The target is a HicB family antitoxin from a type II toxin-antitoxin system of Lactobacillus, or possibly one domain of it. The site considered here spans several strands, adjoining loops and one side of a helix.

Target sequence: MKSLTYKGYQGNIEEKQDFFFGHVLGLQNTIISYEGRNLKELEKDFRAGIDDYLENCRLQQVEPEKAKYWAQ

The binder is a 122-residue nanobody (VHH) that starts without a reliably modelled position on the target.

Starting sequence: QVQLQESGGGLVQAGGSLRLSCAASGTTSSISLMGWYRQAPGKERELVASITRLREIDYADSVKGRFTISRDNAKNTVYLQMNSLKPEDTAVYYCAVAGRVINLRTGGYLYWGQGTQVTVSS

In silico complex, binder last:
Amino acid sequence: MKSLTYKGYQGNIEEKQDFFFGHVLGLQNTIISYEGRNLKELEKDFRAGIDDYLENCRLQQVEPEKAKYWAQ
Amino acid sequence: QVQLQESGGGLVQAGGSLRLSCAASGTTSSISLMGWYRQAPGKERELVASITRLREIDYADSVKGRFTISRDNAKNTVYLQMNSLKPEDTAVYYCAVAGRVINLRTGGYLYWGQGTQVTVSS
Repeated sequence: MKSLTYKGYQGNIEEKQDFFFGHVLGLQNTIISYEGRNLKELEKDFRAGIDDYLENCRLQQVEPEKAKYWAQ
Repeated sequence: QVQLQESGGGLVQAGGSLRLSCAASGTTSSISLMGWYRQAPGKERELVASITRLREIDYADSVKGRFTISRDNAKNTVYLQMNSLKPEDTAVYYCAVAGRVINLRTGGYLYWGQGTQVTVSS
């Protein structure tokens, strides 16, 4: 399955002609987006986006939104 | 926090050109989208052009073929080259940037410049 995982968050992978992109799945009030020239850079940007989100939550003293899980 | 410094506006005759610049400083590693909006008196603010870190570009139909957006990722600066200017392009032009995280309830992590006046005389 084409997906990324980091710190309990999951993100999709979409492809355009010259790059990859996506967003974190399962969030209702937050959009975390990322992009990369290749899959390695895409994963780095995905992780950075989640780290930026979590740091902002810490600074604002709010609980991070947890991703809604799809159980099988 | 992100701070934006705009420059390049002014008065120009129809058919002329201007180049706007906007430099971002502060927490710039979080910037994903950069762009330009404009607002004429009595009208709503509208998107002119936007560009992602990997240079995916979107233009308003009214400026396609005349305006060119670009960015320098090393300098965290976005540019708008405006050619073949028309009186209807007269507006205050705002630089805008968005972080990779957006709060859907508040629109959070969206930052605006102070605006620069562009006036196109006939």

Residues are numbered sequentially along each chain, not by an antibody scheme. All structures and binding effects described here come from calculation rather than experiment.

## Mutant 1: R100->D

The CDR3 swap R100->D gives a poorer predicted binder than the starting design. It replaces a long, positive side chain with a short, negative one. Neither version settles convincingly on the target, so the drop cannot be traced to a contact.

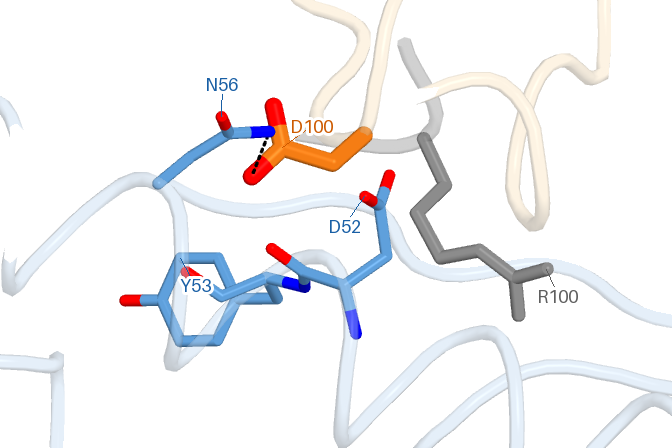
R100->D near target D52, Y53 and N56, with the old binder laid onto the new pose, the old side chain gray, the new one orange and target residues blue. Here and below, any dashes link polar atoms that lie close in one sampled model; the text follows the consensus of the predictions, so the two can differ.

## Mutant 2: T52->S

With T52->S in CDR2, predicted binding is essentially unchanged. Serine keeps the hydroxyl and gives up a methyl group, but the binder's placement is uncertain with either residue. The starting design remains the running best.

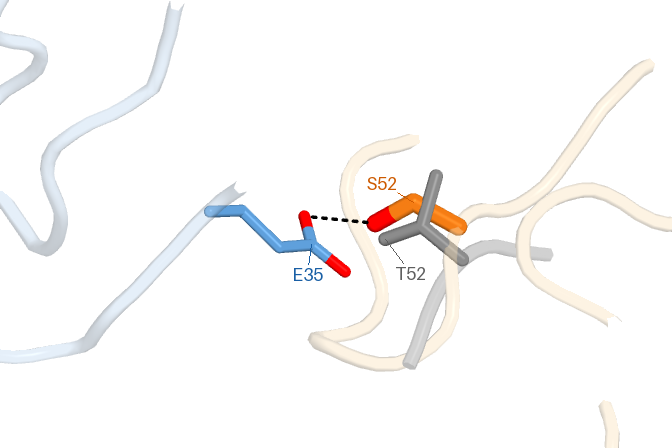
T52->S, shown with target E35.

## Mutant 3: L54->K

L54->K, also in CDR2, is predicted to weaken binding. A branched hydrophobic side chain becomes a flexible, charged one. Both complexes are too poorly defined to show why this matters, and leucine stays.

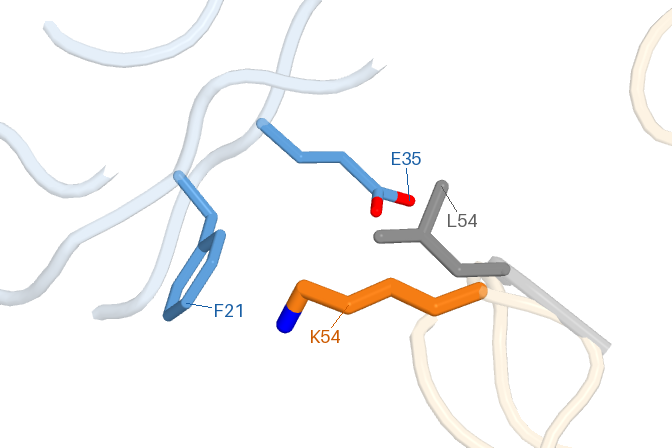
L54->K beside target F21 and E35, with the old binder laid onto the new pose.

## Mutant 4: G99->L

G99->L in CDR3 is predicted to stabilize the complex greatly, and this mutant becomes the running best. The nanobody now takes a defined position, although its L99 makes no consistent contact with the target. The effect is therefore probably indirect: replacing flexible glycine with leucine may hold CDR3 in a shape that suits the site.

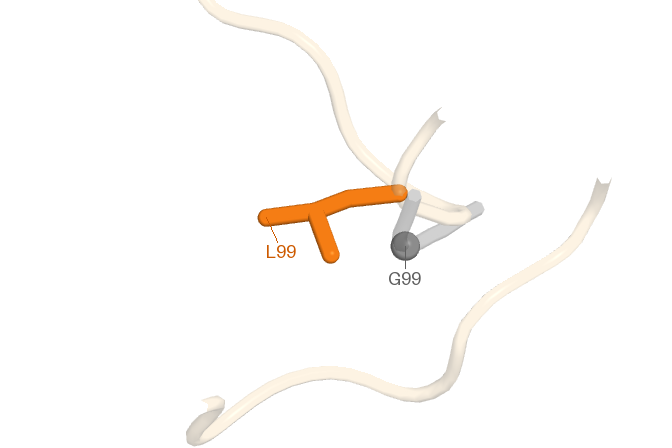
G99->L, with no target residue near enough to be drawn.

## Mutant 5: I102->P

The mutant carrying I102->P in CDR3 is predicted to bind far worse than the running best. Binder I102 lies against target I31, and their backbones are hydrogen-bonded, as between paired strands. With proline, the binder has no dependable placement. Proline lacks an amide hydrogen and restricts the backbone, so it plausibly breaks this pairing.

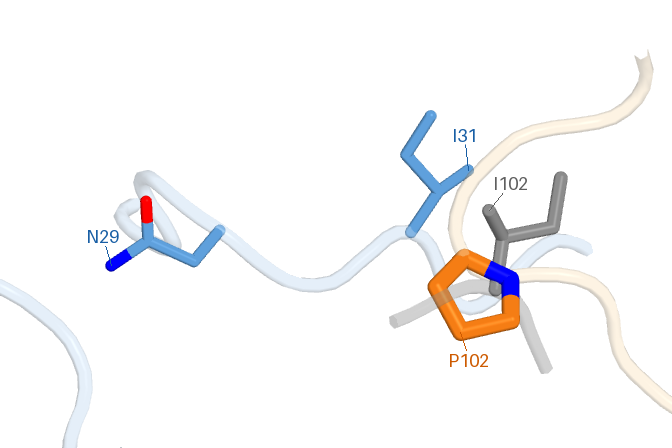
I102->P next to target N29 and I31.

## Mutant 6: L104->F

L104->F in CDR3 yields a much poorer predicted binder. Like leucine, phenylalanine forms a backbone hydrogen bond with target N29 and rests against target N29 and I31. Elsewhere, the salt bridge from binder E56 to target K16 disappears. The ring may shift the binder slightly, but the local contacts do not explain so large a loss.

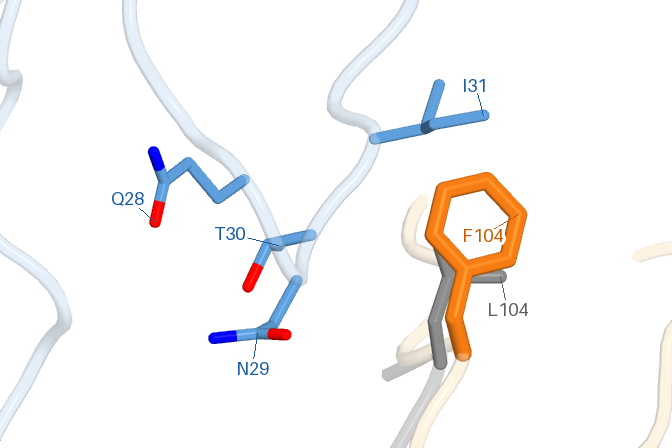
L104->F with target Q28, N29, T30 and I31.

## Mutant 7: L54->P

In CDR2, L54->P is predicted to destabilize the complex severely. In the running best, binder L54 hydrogen-bonds through its backbone to target E35 and sits against target E35 and G36. The proline mutant no longer docks reliably, probably because it loses the backbone amide hydrogen or bends the loop out of shape.

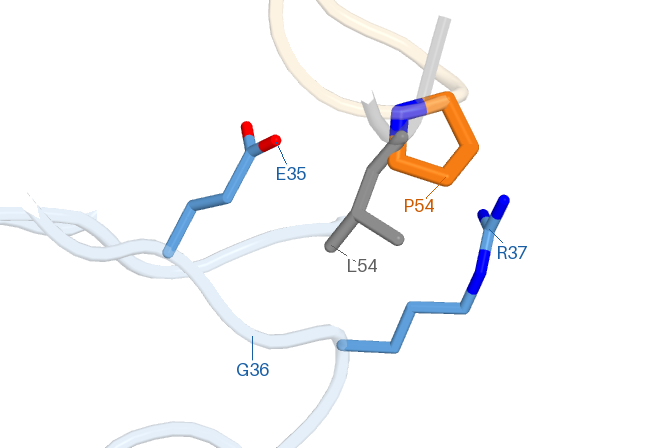
L54->P near target E35, G36 and R37, with the mutant laid onto the earlier design's pose.

## Mutant 8: S29->F

S29->F in CDR1 is predicted to strengthen binding. The small serine only grazes target D52 and N56, whereas phenylalanine lies firmly against both. The ring likely helps by covering more of the target helix. This mutant, which also carries G99->L, becomes the running best.

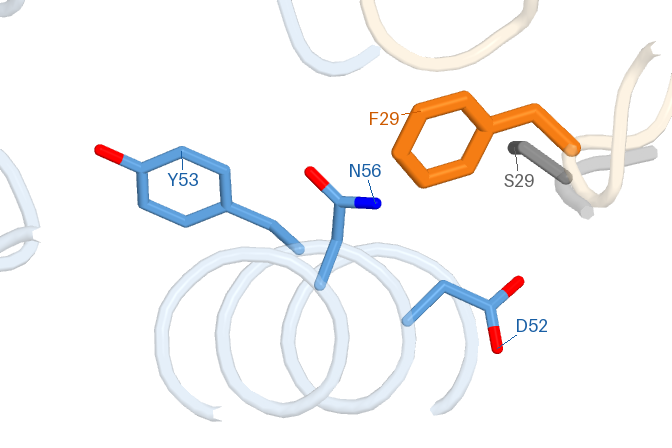
S29->F alongside target D52, Y53 and N56.

## Mutant 9: N103->D

The CDR3 swap N103->D makes no appreciable difference to predicted binding and is not kept. Both residues merely brush target N29, so the added charge has little to act on. The salt bridge between binder E56 and target K16 is lost without evident cost, suggesting that it contributes little.

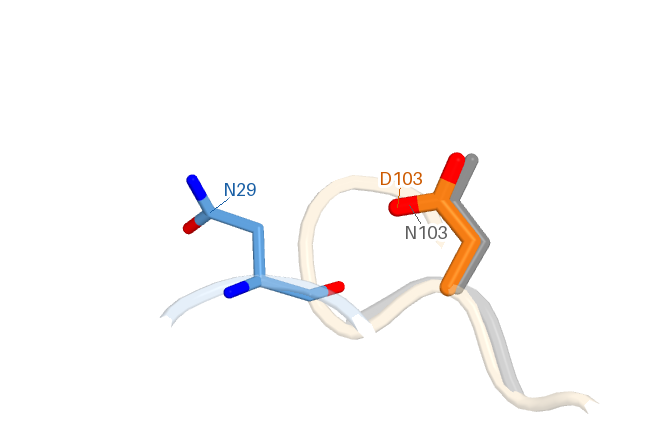
N103->D, shown with target N29.

## Mutant 10: E56->S

With E56->S in CDR2, the nanobody is predicted to bind about as well as the running best. Serine keeps glutamate's contact with target F19 but cannot form its salt bridge to target K16. Binder D58 pairs with that lysine instead, which may offset any loss. The swap is not carried forward.

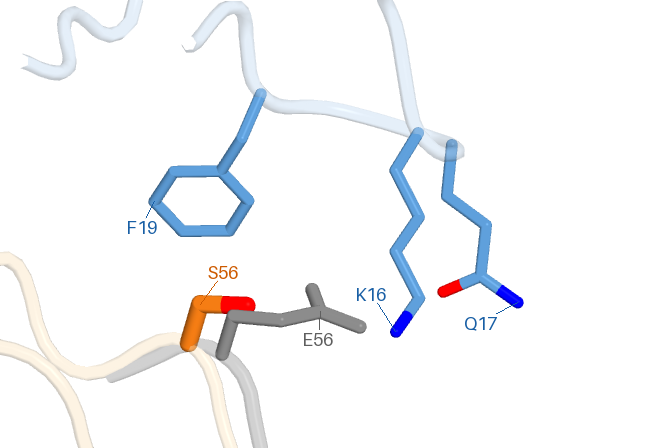
E56->S near target K16, Q17 and F19.

## Mutant 11: R105->K

R105->K in CDR3 leaves predicted binding roughly level, and arginine is retained. Both side chains are long and positive, and both lean on target N29. Arginine's guanidinium group appears to offer nothing here that lysine cannot supply.

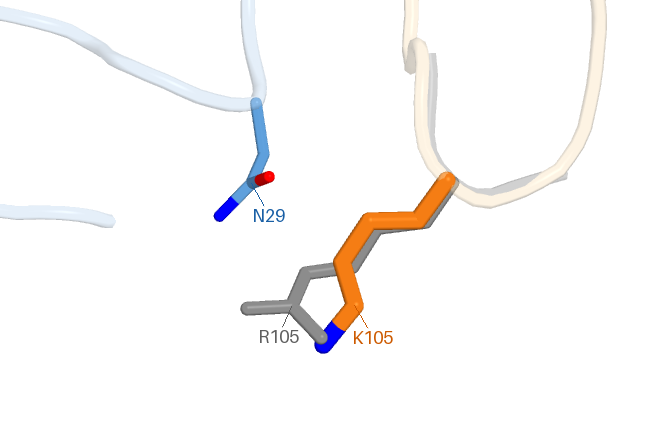
R105->K beside target N29.

## Mutant 12: R100->I

R100->I in CDR3 is predicted to weaken binding drastically. Binder R100 forms salt bridges with target D45 and D52, hydrogen-bonds to the backbone of target S33 and D45, and lies over target G49. Its own backbone also pairs with that of target S33.

Isoleucine has neither the charge nor the reach to link the target's strand and acidic helix in this way, and the mutant's placement becomes uncertain. A need for a long, positive side chain would also fit the earlier result with aspartate.

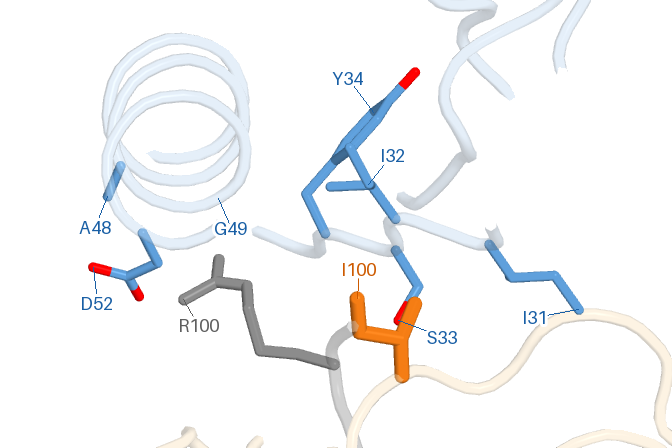
R100->I among target I31, I32, S33, Y34, A48, G49 and D52, with the mutant laid onto the earlier design's pose.

## Mutant 13: L104->Y

The mutant with L104->Y in CDR3 is a far poorer predicted binder. Leucine makes a backbone hydrogen bond with target N29 and nestles against target N29 and I31, while tyrosine leaves the complex without a well-defined arrangement. Since phenylalanine also fares badly, the likelier problem is the bulk or shape of the ring rather than the hydroxyl.

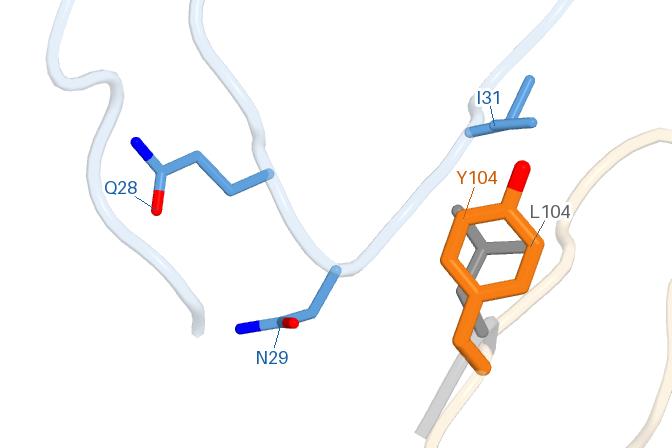
L104->Y with target Q28, N29 and I31.

## Mutant 14: R105->D

R105->D in CDR3 is predicted to bind worse than the running best. Aspartate still touches target N29, so no lost contact accounts for the decline. Given that lysine is tolerated, this position may prefer length or positive charge, the latter being reasonable against a target rich in acidic residues.

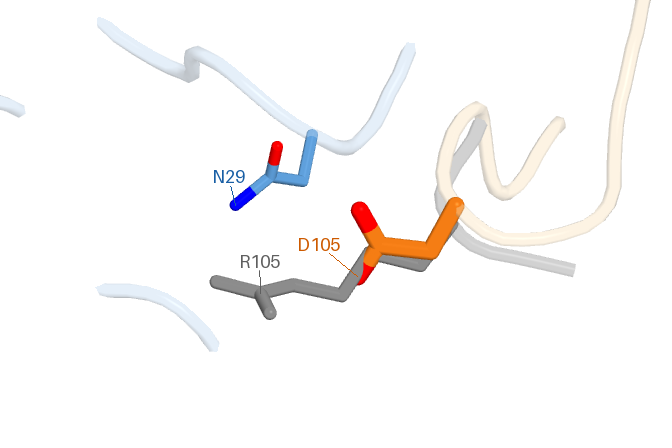
R105->D beside target N29.

## Mutant 15: S30->P

The CDR1 swap S30->P produces a better predicted binder. Serine has no lasting contact with the target, and proline only lightly touches target D52. Elsewhere, binder R100 gains a contact with target A48. Proline may stiffen CDR1 next to binder F29 and let the loops seat more closely on the helix. The swap joins G99->L and S29->F in the running best.

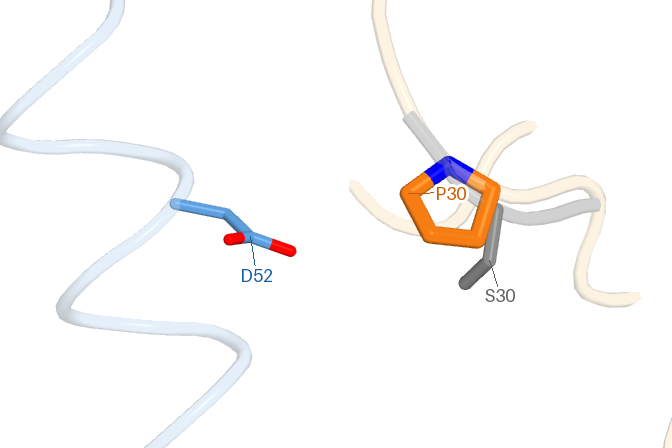
S30->P near target D52.

## Mutant 16: L54->Y

L54->Y in CDR2 is predicted to destabilize the complex strongly and is not kept. In the running best, binder L54 fits against target F19, E35, G36 and R37, with backbone hydrogen bonds to target E35 and R37. With tyrosine, no trustworthy docking emerges, perhaps because the ring is too large. Together with the lysine and proline results, this suggests a place for a medium-sized hydrophobic residue with an ordinary backbone.

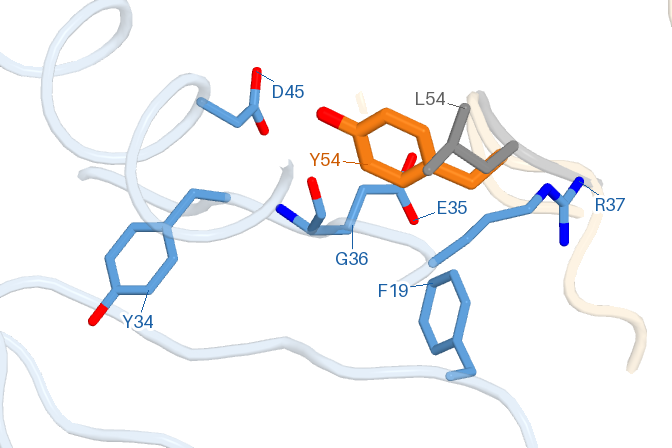
L54->Y among target F19, Y34, E35, G36, R37 and D45, with the mutant laid onto the earlier design's pose.

## The overall best design

The best design is mutant 15, which carries S29->F + S30->P + G99->L. It is predicted to bind far better than the starting nanobody, and its interface is modelled with confidence.

Final sequence: QVQLQESGGGLVQAGGSLRLSCAASGTTFPISLMGWYRQAPGKERELVASITRLREIDYADSVKGRFTISRDNAKNTVYLQMNSLKPEDTAVYYCAVALRVINLRTGGYLYWGQGTQVTVSS

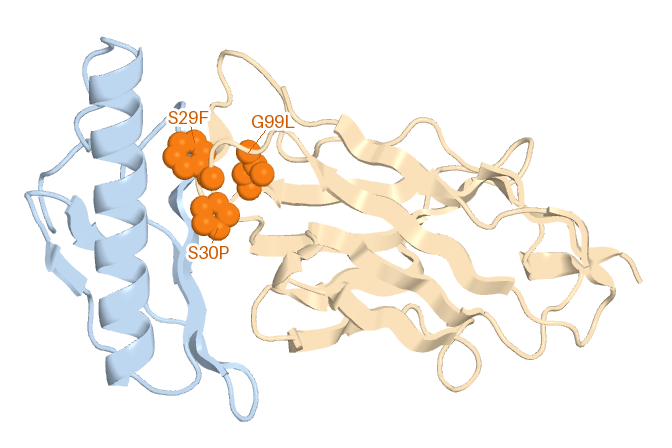
The whole final complex, with the target pale blue, the binder pale orange and the side chains that differ from the start as orange spheres.

## What this target wants from a binder

The predictions favor a CDR3 that runs alongside the target's strand, with the backbones of binder R100, I102 and L104 hydrogen-bonded to target S33, I31 and N29, respectively. Arginine at binder position 100 reaches the acidic target D45 and D52. Hydrophobic side chains support the pairing: binder V101 meets target I32 and Y53, while binder I102, L104 and Y109 gather around target I31. Leucine is much preferred to glycine at binder position 99, apparently for loop shape, and either arginine or lysine serves at 105.

In CDR2, the predictions favor leucine at position 54, against target F19 and E35 to R37. Binder T52 hydrogen-bonds to target E35, and binder R53 forms salt bridges with target E35 and D45, though neither residue is varied in a well-defined complex. In CDR1, phenylalanine at 29 covers target D52 and N56, helped by proline at 30. Binder positions 56 and 103 each tolerate the swap tried.

The binder changes to avoid, on these predictions, are aromatic rings at 54 and 104, lysine at 54, aspartate or isoleucine at 100, and aspartate at 105. Proline suits position 30 but is strongly disfavored at 54 and 102, where the binder's backbone itself bonds to the target.